# Editing a minibinder against Cse2/CasB

The target was the type I-E CRISPR-associated protein Cse2/CasB, from Pseudomonadota.

Target sequence: MTPAGSPTRPDKAGQFVSGIFTYCTTNKGLAARLRRADNPDTETQSWEVLAAWRINLEWEDERLPYATVAAAIARSKQAHNGSLSLGRALAACYDNNPENAQGKARLRRLLACHTTPELCRILRPLLRLIENKVSAVLDYHRLLNQLLRFQGNPQRIKAQWAGEFYGALDEEAAGND

Starting binder: HDEERDEAAFRAMVRLIKKGGSIDTFERFMEKNGYSPEEIEAFLPFFRAFARLLRKNNDDDRRR

Co-folded model of the target and the binder:
Amino acid sequence: MTPAGSPTRPDKAGQFVSGIFTYCTTNKGLAARLRRADNPDTETQSWEVLAAWRINLEWEDERLPYATVAAAIARSKQAHNGSLSLGRALAACYDNNPENAQGKARLRRLLACHTTPELCRILRPLLRLIENKVSAVLDYHRLLNQLLRFQGNPQRIKAQWAGEFYGALDEEAAGND
Amino acid sequence: HDEERDEAAFRAMVRLIKKGGSIDTFERFMEKNGYSPEEIEAFLPFFRAFARLLRKNNDDDRRR
């Protein structure tokens, strides 16, 4: 029975992220297999792990977000999920300066996506850029939820990423014309 | 807070599987640590699948 207002309702995306962090820190062979989840030549090696999490491998809108995030977690070599949002991470790549032309171009490319496969393809090199330039750990749980919800509400998800990117400004910057 | 509970559950699961522990032992451990029956039931499929994955990898690595 799940009481109304219960704070402990199971969250599959959250369980996945927590489980992948734990599995990768405790099994280096599994981590290596997951790092290859976004590679077409080794993709099927990750499907056994994804199926164990009851992910529908037939649906790209589900499979690709889970595979993309799992590969990124495995590459991160971190023990725990972080709190840095994707848009804040992009801004951080360019000194938290949302006026930076390269940062704006990265964001614009992300906001131009129309489908989940396109989004995950664009995201793979972005995640590697973030991993190389930013030391704070991404909130992979938030990211996974955003990717899973993208197809159903792309404007809302894009608005979240834009808000995260520009919301890196403090209140002093909010006063500019 | 749900993330901390989930991480603790997966840690216990992995440790138990590596020592050859049973799914019944996992359930009892989770009950003693205050997890609800619904939470525990959500973890059982992962226990079964991960135990299979760990056992398969160990057998492959121990080839002589």

Every structure and outcome here was predicted by a model, and none was measured in an experiment.

## The aromatic contacts of helices 1 and 3

We begin with F10W/P45S/F46E/F50H, which left the binder less likely to bind, by the model. In the starting design, the binder's F10 nestled among the target's Q15, S18, G19, T22, Y23 and W53. On binder helix 3, P45 met target R54, F46 lay against A52 and W53, and F50 against Y23 and L30. The variant could not be placed reliably. Enlarging one ring while making two others polar probably spoiled a largely nonpolar fit, and the starting design remained the current lead.

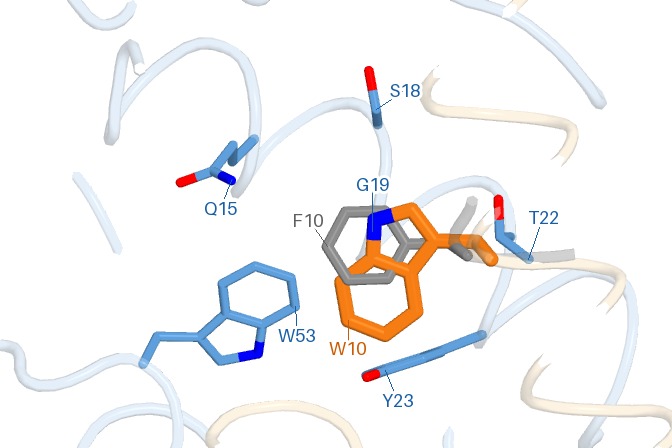
F10W laid onto the earlier pose near target G19, Y23 and W53, with the old side chain gray, the new one orange and target residues blue. Each close-up shows one of several predicted models, with close polar atoms joined by dashes; the discussion ignores those that don't recur across predictions.

With F46Q/A51Y, the model judged binding more likely. Q46 stayed against target W53 and added a hydrogen bond to the backbone of A52, while binder P45 lost its contact with R54. Position 51 had no consistent target contact before or after. Glutamine's amide may suit a spot where backbone is exposed, though the edits were not tested separately. This variant became the current lead.

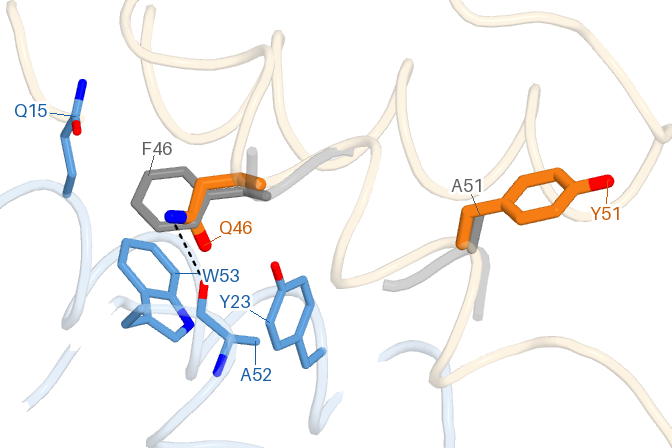
F46Q/A51Y with target Q15, Y23, A52 and W53.

## Around binder position 11

R11Q/F43V was far less likely to bind, according to the model. Binder R11 had only grazed target T22 and H80, and F43 had only grazed Q15, yet the variant had no dependable placement. Such light contacts do not explain so large a drop.

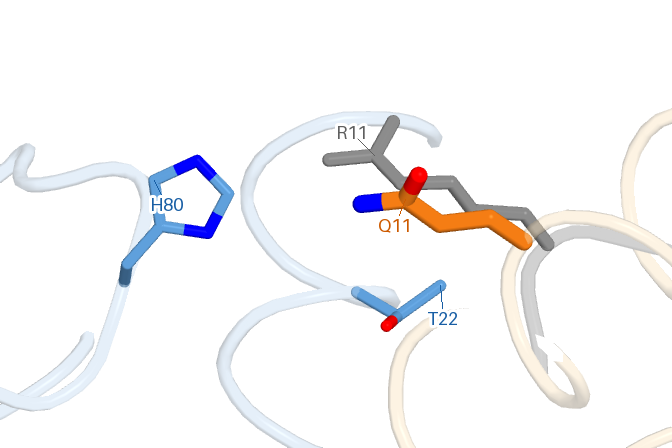
R11Q beside target T22 and H80.

R11T/K18T also made predicted binding far less likely. Besides shortening R11, it removed the lysine that hydrogen-bonded to the backbone of target T26, and the model found no convincing complex. Two positive charges left helix 1 together, so neither edit could be singled out.

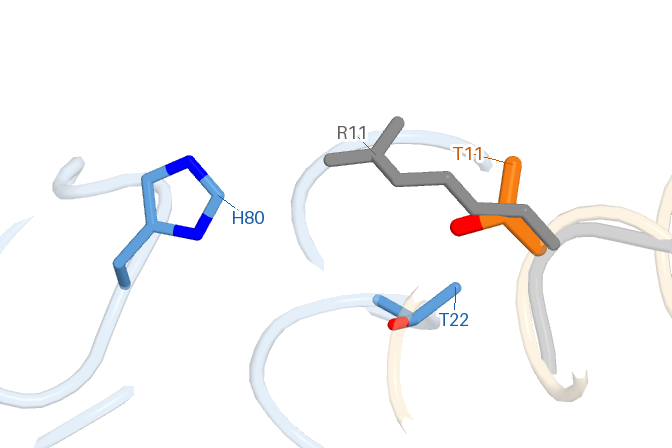
R11T laid onto the earlier pose beside target T22 and H80.

## The surface around target Y23

Next came K32E/F50M/N58A, which the model rated more likely to bind. Binder positions 32 and 58 made no lasting target contacts. M50 kept the phenylalanine's contact with target Y23 but gave up L30. Meanwhile, binder F43 settled against Q15, and Q46 gained a hydrogen bond to Y23. A flexible methionine may have let its neighbors seat better. All three edits passed into the current lead.

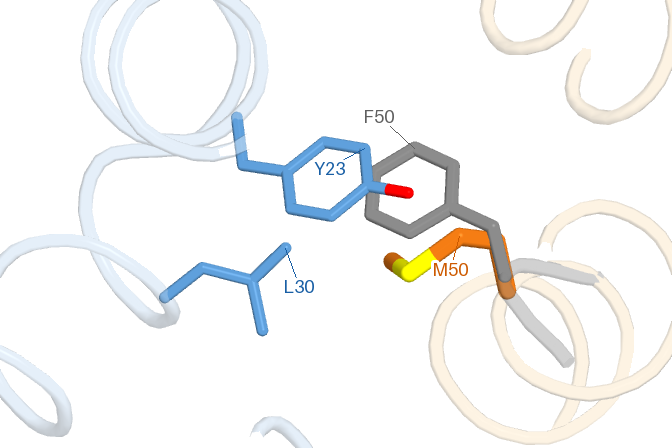
F50M with target Y23 and L30.

## Along helix 1

H1S/E7A/K18E lowered the modelled likelihood of binding. Binder E7 had rested against target S18 and H80 and hydrogen-bonded to H80, whereas alanine only brushed S18 and T22. E18 lacked the lysine's hydrogen bond to the T26 backbone, and position 1 had no regular contact either way. Losing two polar links plausibly cost the variant, and the current lead stood.

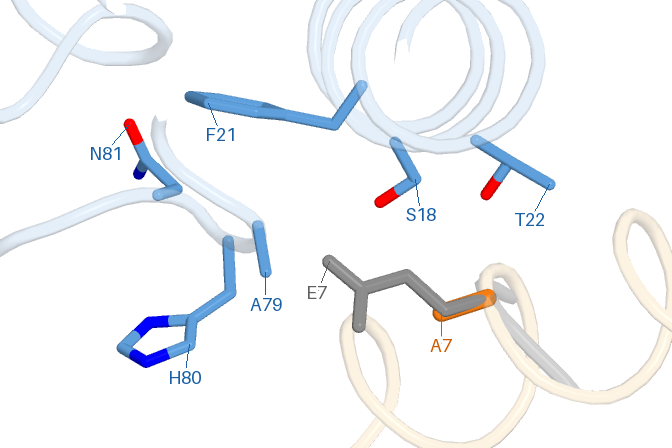
E7A near target S18, T22 and H80.

For D6S/F10W, the prediction was that binding became far less likely. Binder D6 had lain at the fringe of target G14, Q15 and S18, while F10 filled the site around G19. No reliable pose emerged. Both variants containing F10W had now fared poorly, suggesting that tryptophan is too bulky here, although it was never tried alone.

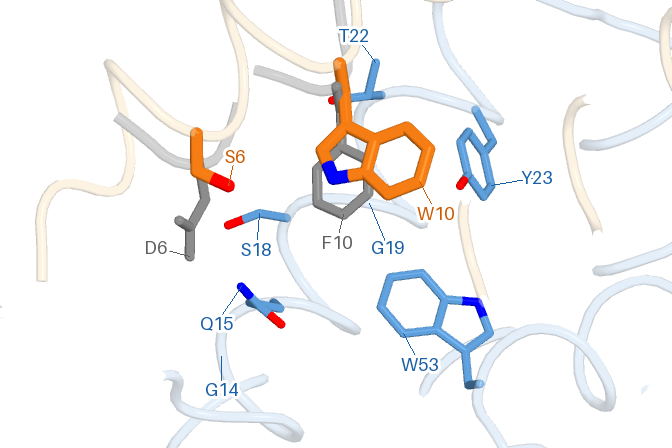
D6S/F10W laid onto the earlier pose near target Q15, S18, G19, Y23 and W53.

E3H/R5D/K18R/A49P came out far less likely to bind in the model. Binder E3 had hydrogen-bonded to target N81 and K18 to the T26 backbone, while R5 had no stable contact. Over on helix 3, A49 had sat against target A52. The variant could not be positioned with confidence. Proline is a natural suspect, since it breaks a helix's backbone hydrogen bonding, but three other edits came with it.

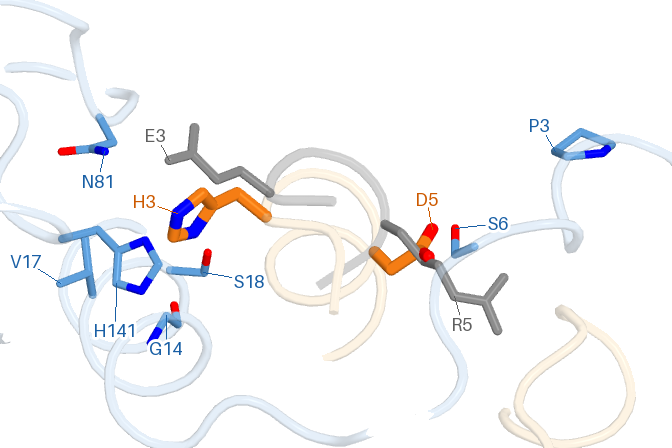
E3H/R5D laid onto the earlier pose near target S18, N81 and H141.

## The face of helix 3

The model found Q46Y/L53S far less likely to bind. Binder Q46 had been hydrogen-bonding to target Y23 and the A52 backbone while lying against A52 and W53, and L53 had covered E48 and V49. The variant had no trustworthy pose. Phenylalanine had been accommodated at 46 earlier, so a ring alone seems an incomplete explanation. Swapping leucine for a small, polar serine may well have removed useful nonpolar contact.

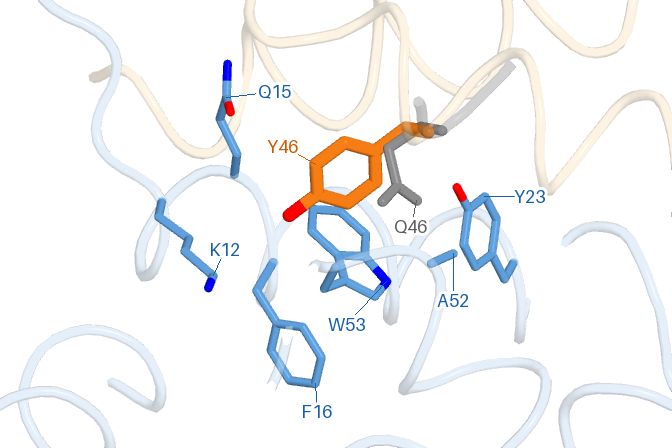
Q46Y laid onto the earlier pose near target Y23, A52 and W53.

E39Q/M50W likewise sharply reduced the computed chance of binding. Binder E39 had merely skimmed target T8 and P10, while M50 leaned on Y23. Again the placement was uncertain. Position 50 had accepted phenylalanine and methionine, so the larger tryptophan may have crowded it.

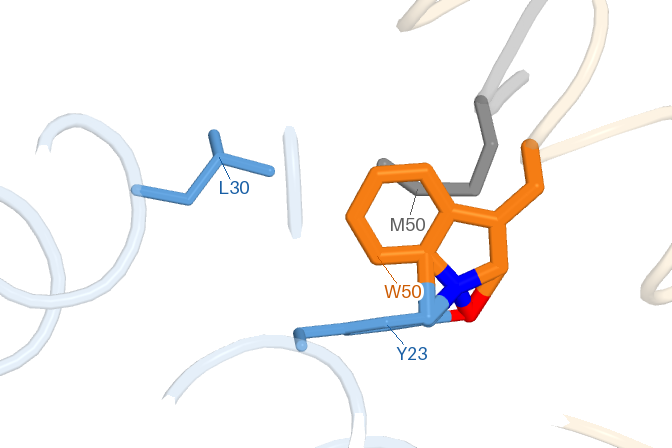
M50W with target Y23 and L30.

## The edges of the interface

E7Q/N33Q/E38R/L53V was predicted to be far less likely to bind. The binder shifted on the target. Q7 stayed against target H80 but hydrogen-bonded to the A79 backbone instead, R38 bonded to T8, and position 33 still had no persistent contact. V53 kept V49 and exchanged E48 for Y23 and L30. Other contacts appeared, including a hydrogen bond from binder E3 to target H141, but F10 lost Y23 and Q46 lost both its hydrogen bonds. Apparently the new contacts did not make up for disturbing the center.

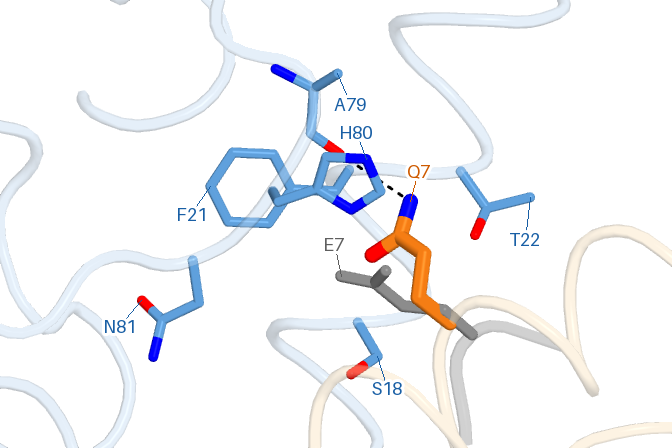
E7Q near target S18, A79 and H80.

D6N/A42V/D61R left binding less likely, by the model. Binder N6 remained as marginal as the aspartate, and position 61 formed no steady contact. A42 had fitted against target P10, but the bulkier valine only brushed Q15. The pose moved, again separating F10 from Y23 and breaking both Q46 hydrogen bonds. Valine may have been too large for that spot. The current lead was unchanged.

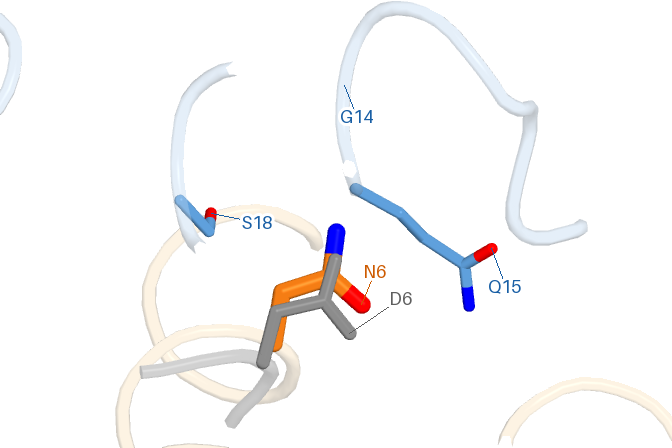
D6N with target G14, Q15 and S18.

D6H, on its own, raised the predicted likelihood of binding. Where the binder's aspartate had hardly reached the target, histidine lay against Q15. Binder F43 gained contacts with P10 and D11, and M50 with A52. The hydrogen bonds from K18 and Q46 disappeared, so they were evidently dispensable here. The ring probably offered Q15 a broader surface than aspartate, asparagine or serine could. H6 joined the current lead.

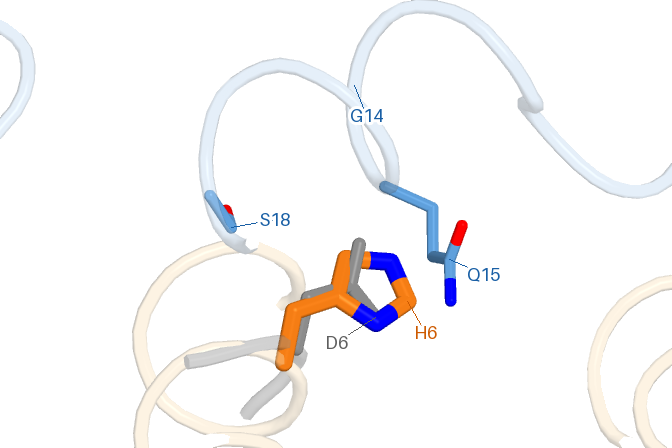
D6H with target G14, Q15 and S18.

R11A/E31A made the binder far less likely to bind in the model's view. Binder R11 had only light contact with target T22 and H80, and E31, on helix 2, had nothing consistent, yet the variant could not be placed reliably. Every variant replacing R11 had dropped steeply. That suggests a role for the arginine which its contacts do not reveal, though each replacement had a companion edit.

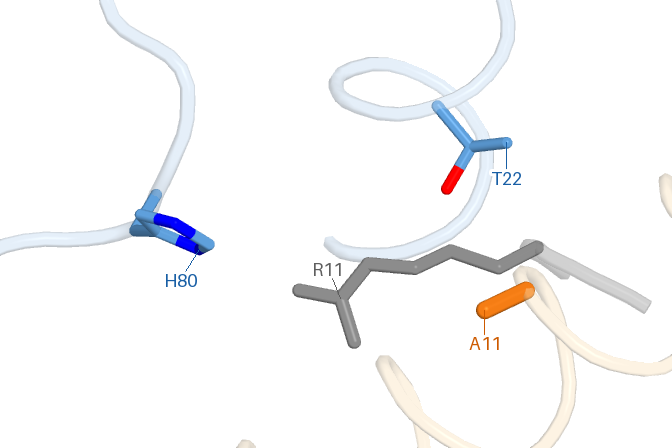
R11A beside target T22 and H80.

## Helix 3 and target R33

With K18E/L53I/K56E/N57E, binding became more likely, by the model. Binder N57 had by then lost its initial hydrogen bond to target R33. E57 formed a salt bridge with that arginine and also lay against G29 and L30. I53 preserved the leucine's contacts with E48 and V49, and E18 only grazed T26. Binder H6 gained a hydrogen bond to Q15, and the A42 backbone gained one to R54, while A42 left P10 and F43 left D11.

Two like-charge pairs also appeared, binder E56 near target E48 and binder E3 near target D11. The salt bridge may have helped outweigh them, but no variant isolated it. K18E had earlier been part of a losing variant, so its own effect remained unclear. All four edits were kept.

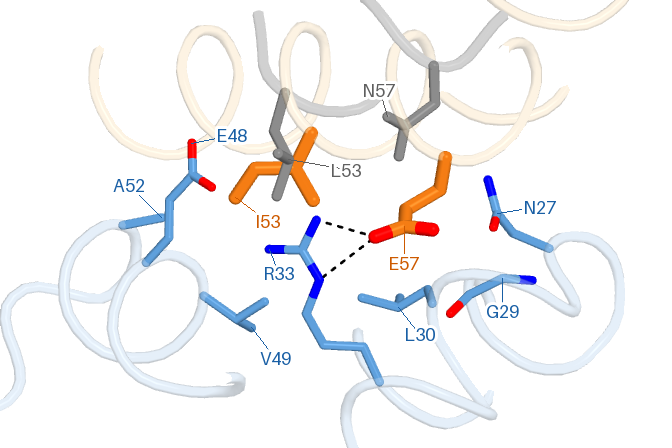
L53I/N57E with target G29, L30, R33, E48 and V49.

## The whole interface

That variant was the best overall, with a confidently predicted interface, and the model rated it far more likely to bind than the starting design. It carried D6H/K18E/K32E/F46Q/F50M/A51Y/L53I/K56E/N57E/N58A.

Final binder: HDEERHEAAFRAMVRLIEKGGSIDTFERFMEENGYSPEEIEAFLPQFRAMYRILREEADDDRRR

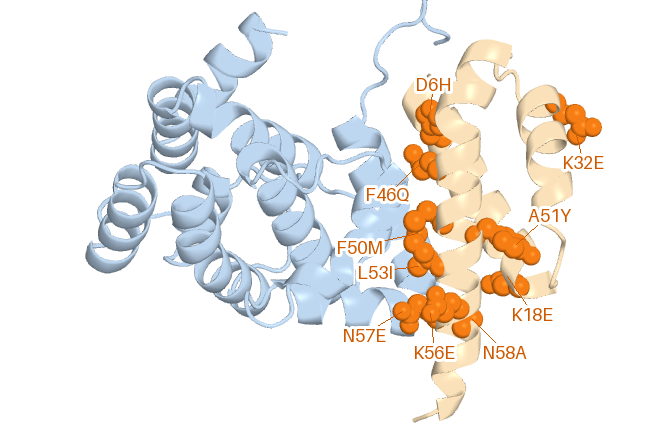
The final complex, with the target pale blue, the binder pale orange and side chains that differ from the start as orange spheres.

So what does this target want? The predictions favored a nonpolar center around its Y23 and W53. Binder F10 filled the site beside G19, with M13, V14, M50 and L54 also meeting Y23. Along helix 3, they favored glutamine at 46 against A52 and W53, small alanines at 42 and 49, phenylalanine at 43, and leucine or isoleucine at 53 over V49.

At the rim, the predictions favored histidine at binder position 6 against target Q15, the only edit tested alone. The best design also paired opposite charges, binder E57 with target R33 and binder R52 with target E48, and retained E7 and R11.

With the caution that these edits came in groups, the predictions argued against tryptophan at 10 or 50, proline within helix 3, a smaller side chain at 53, replacing R11, and shifts that pulled F10 away from target Y23.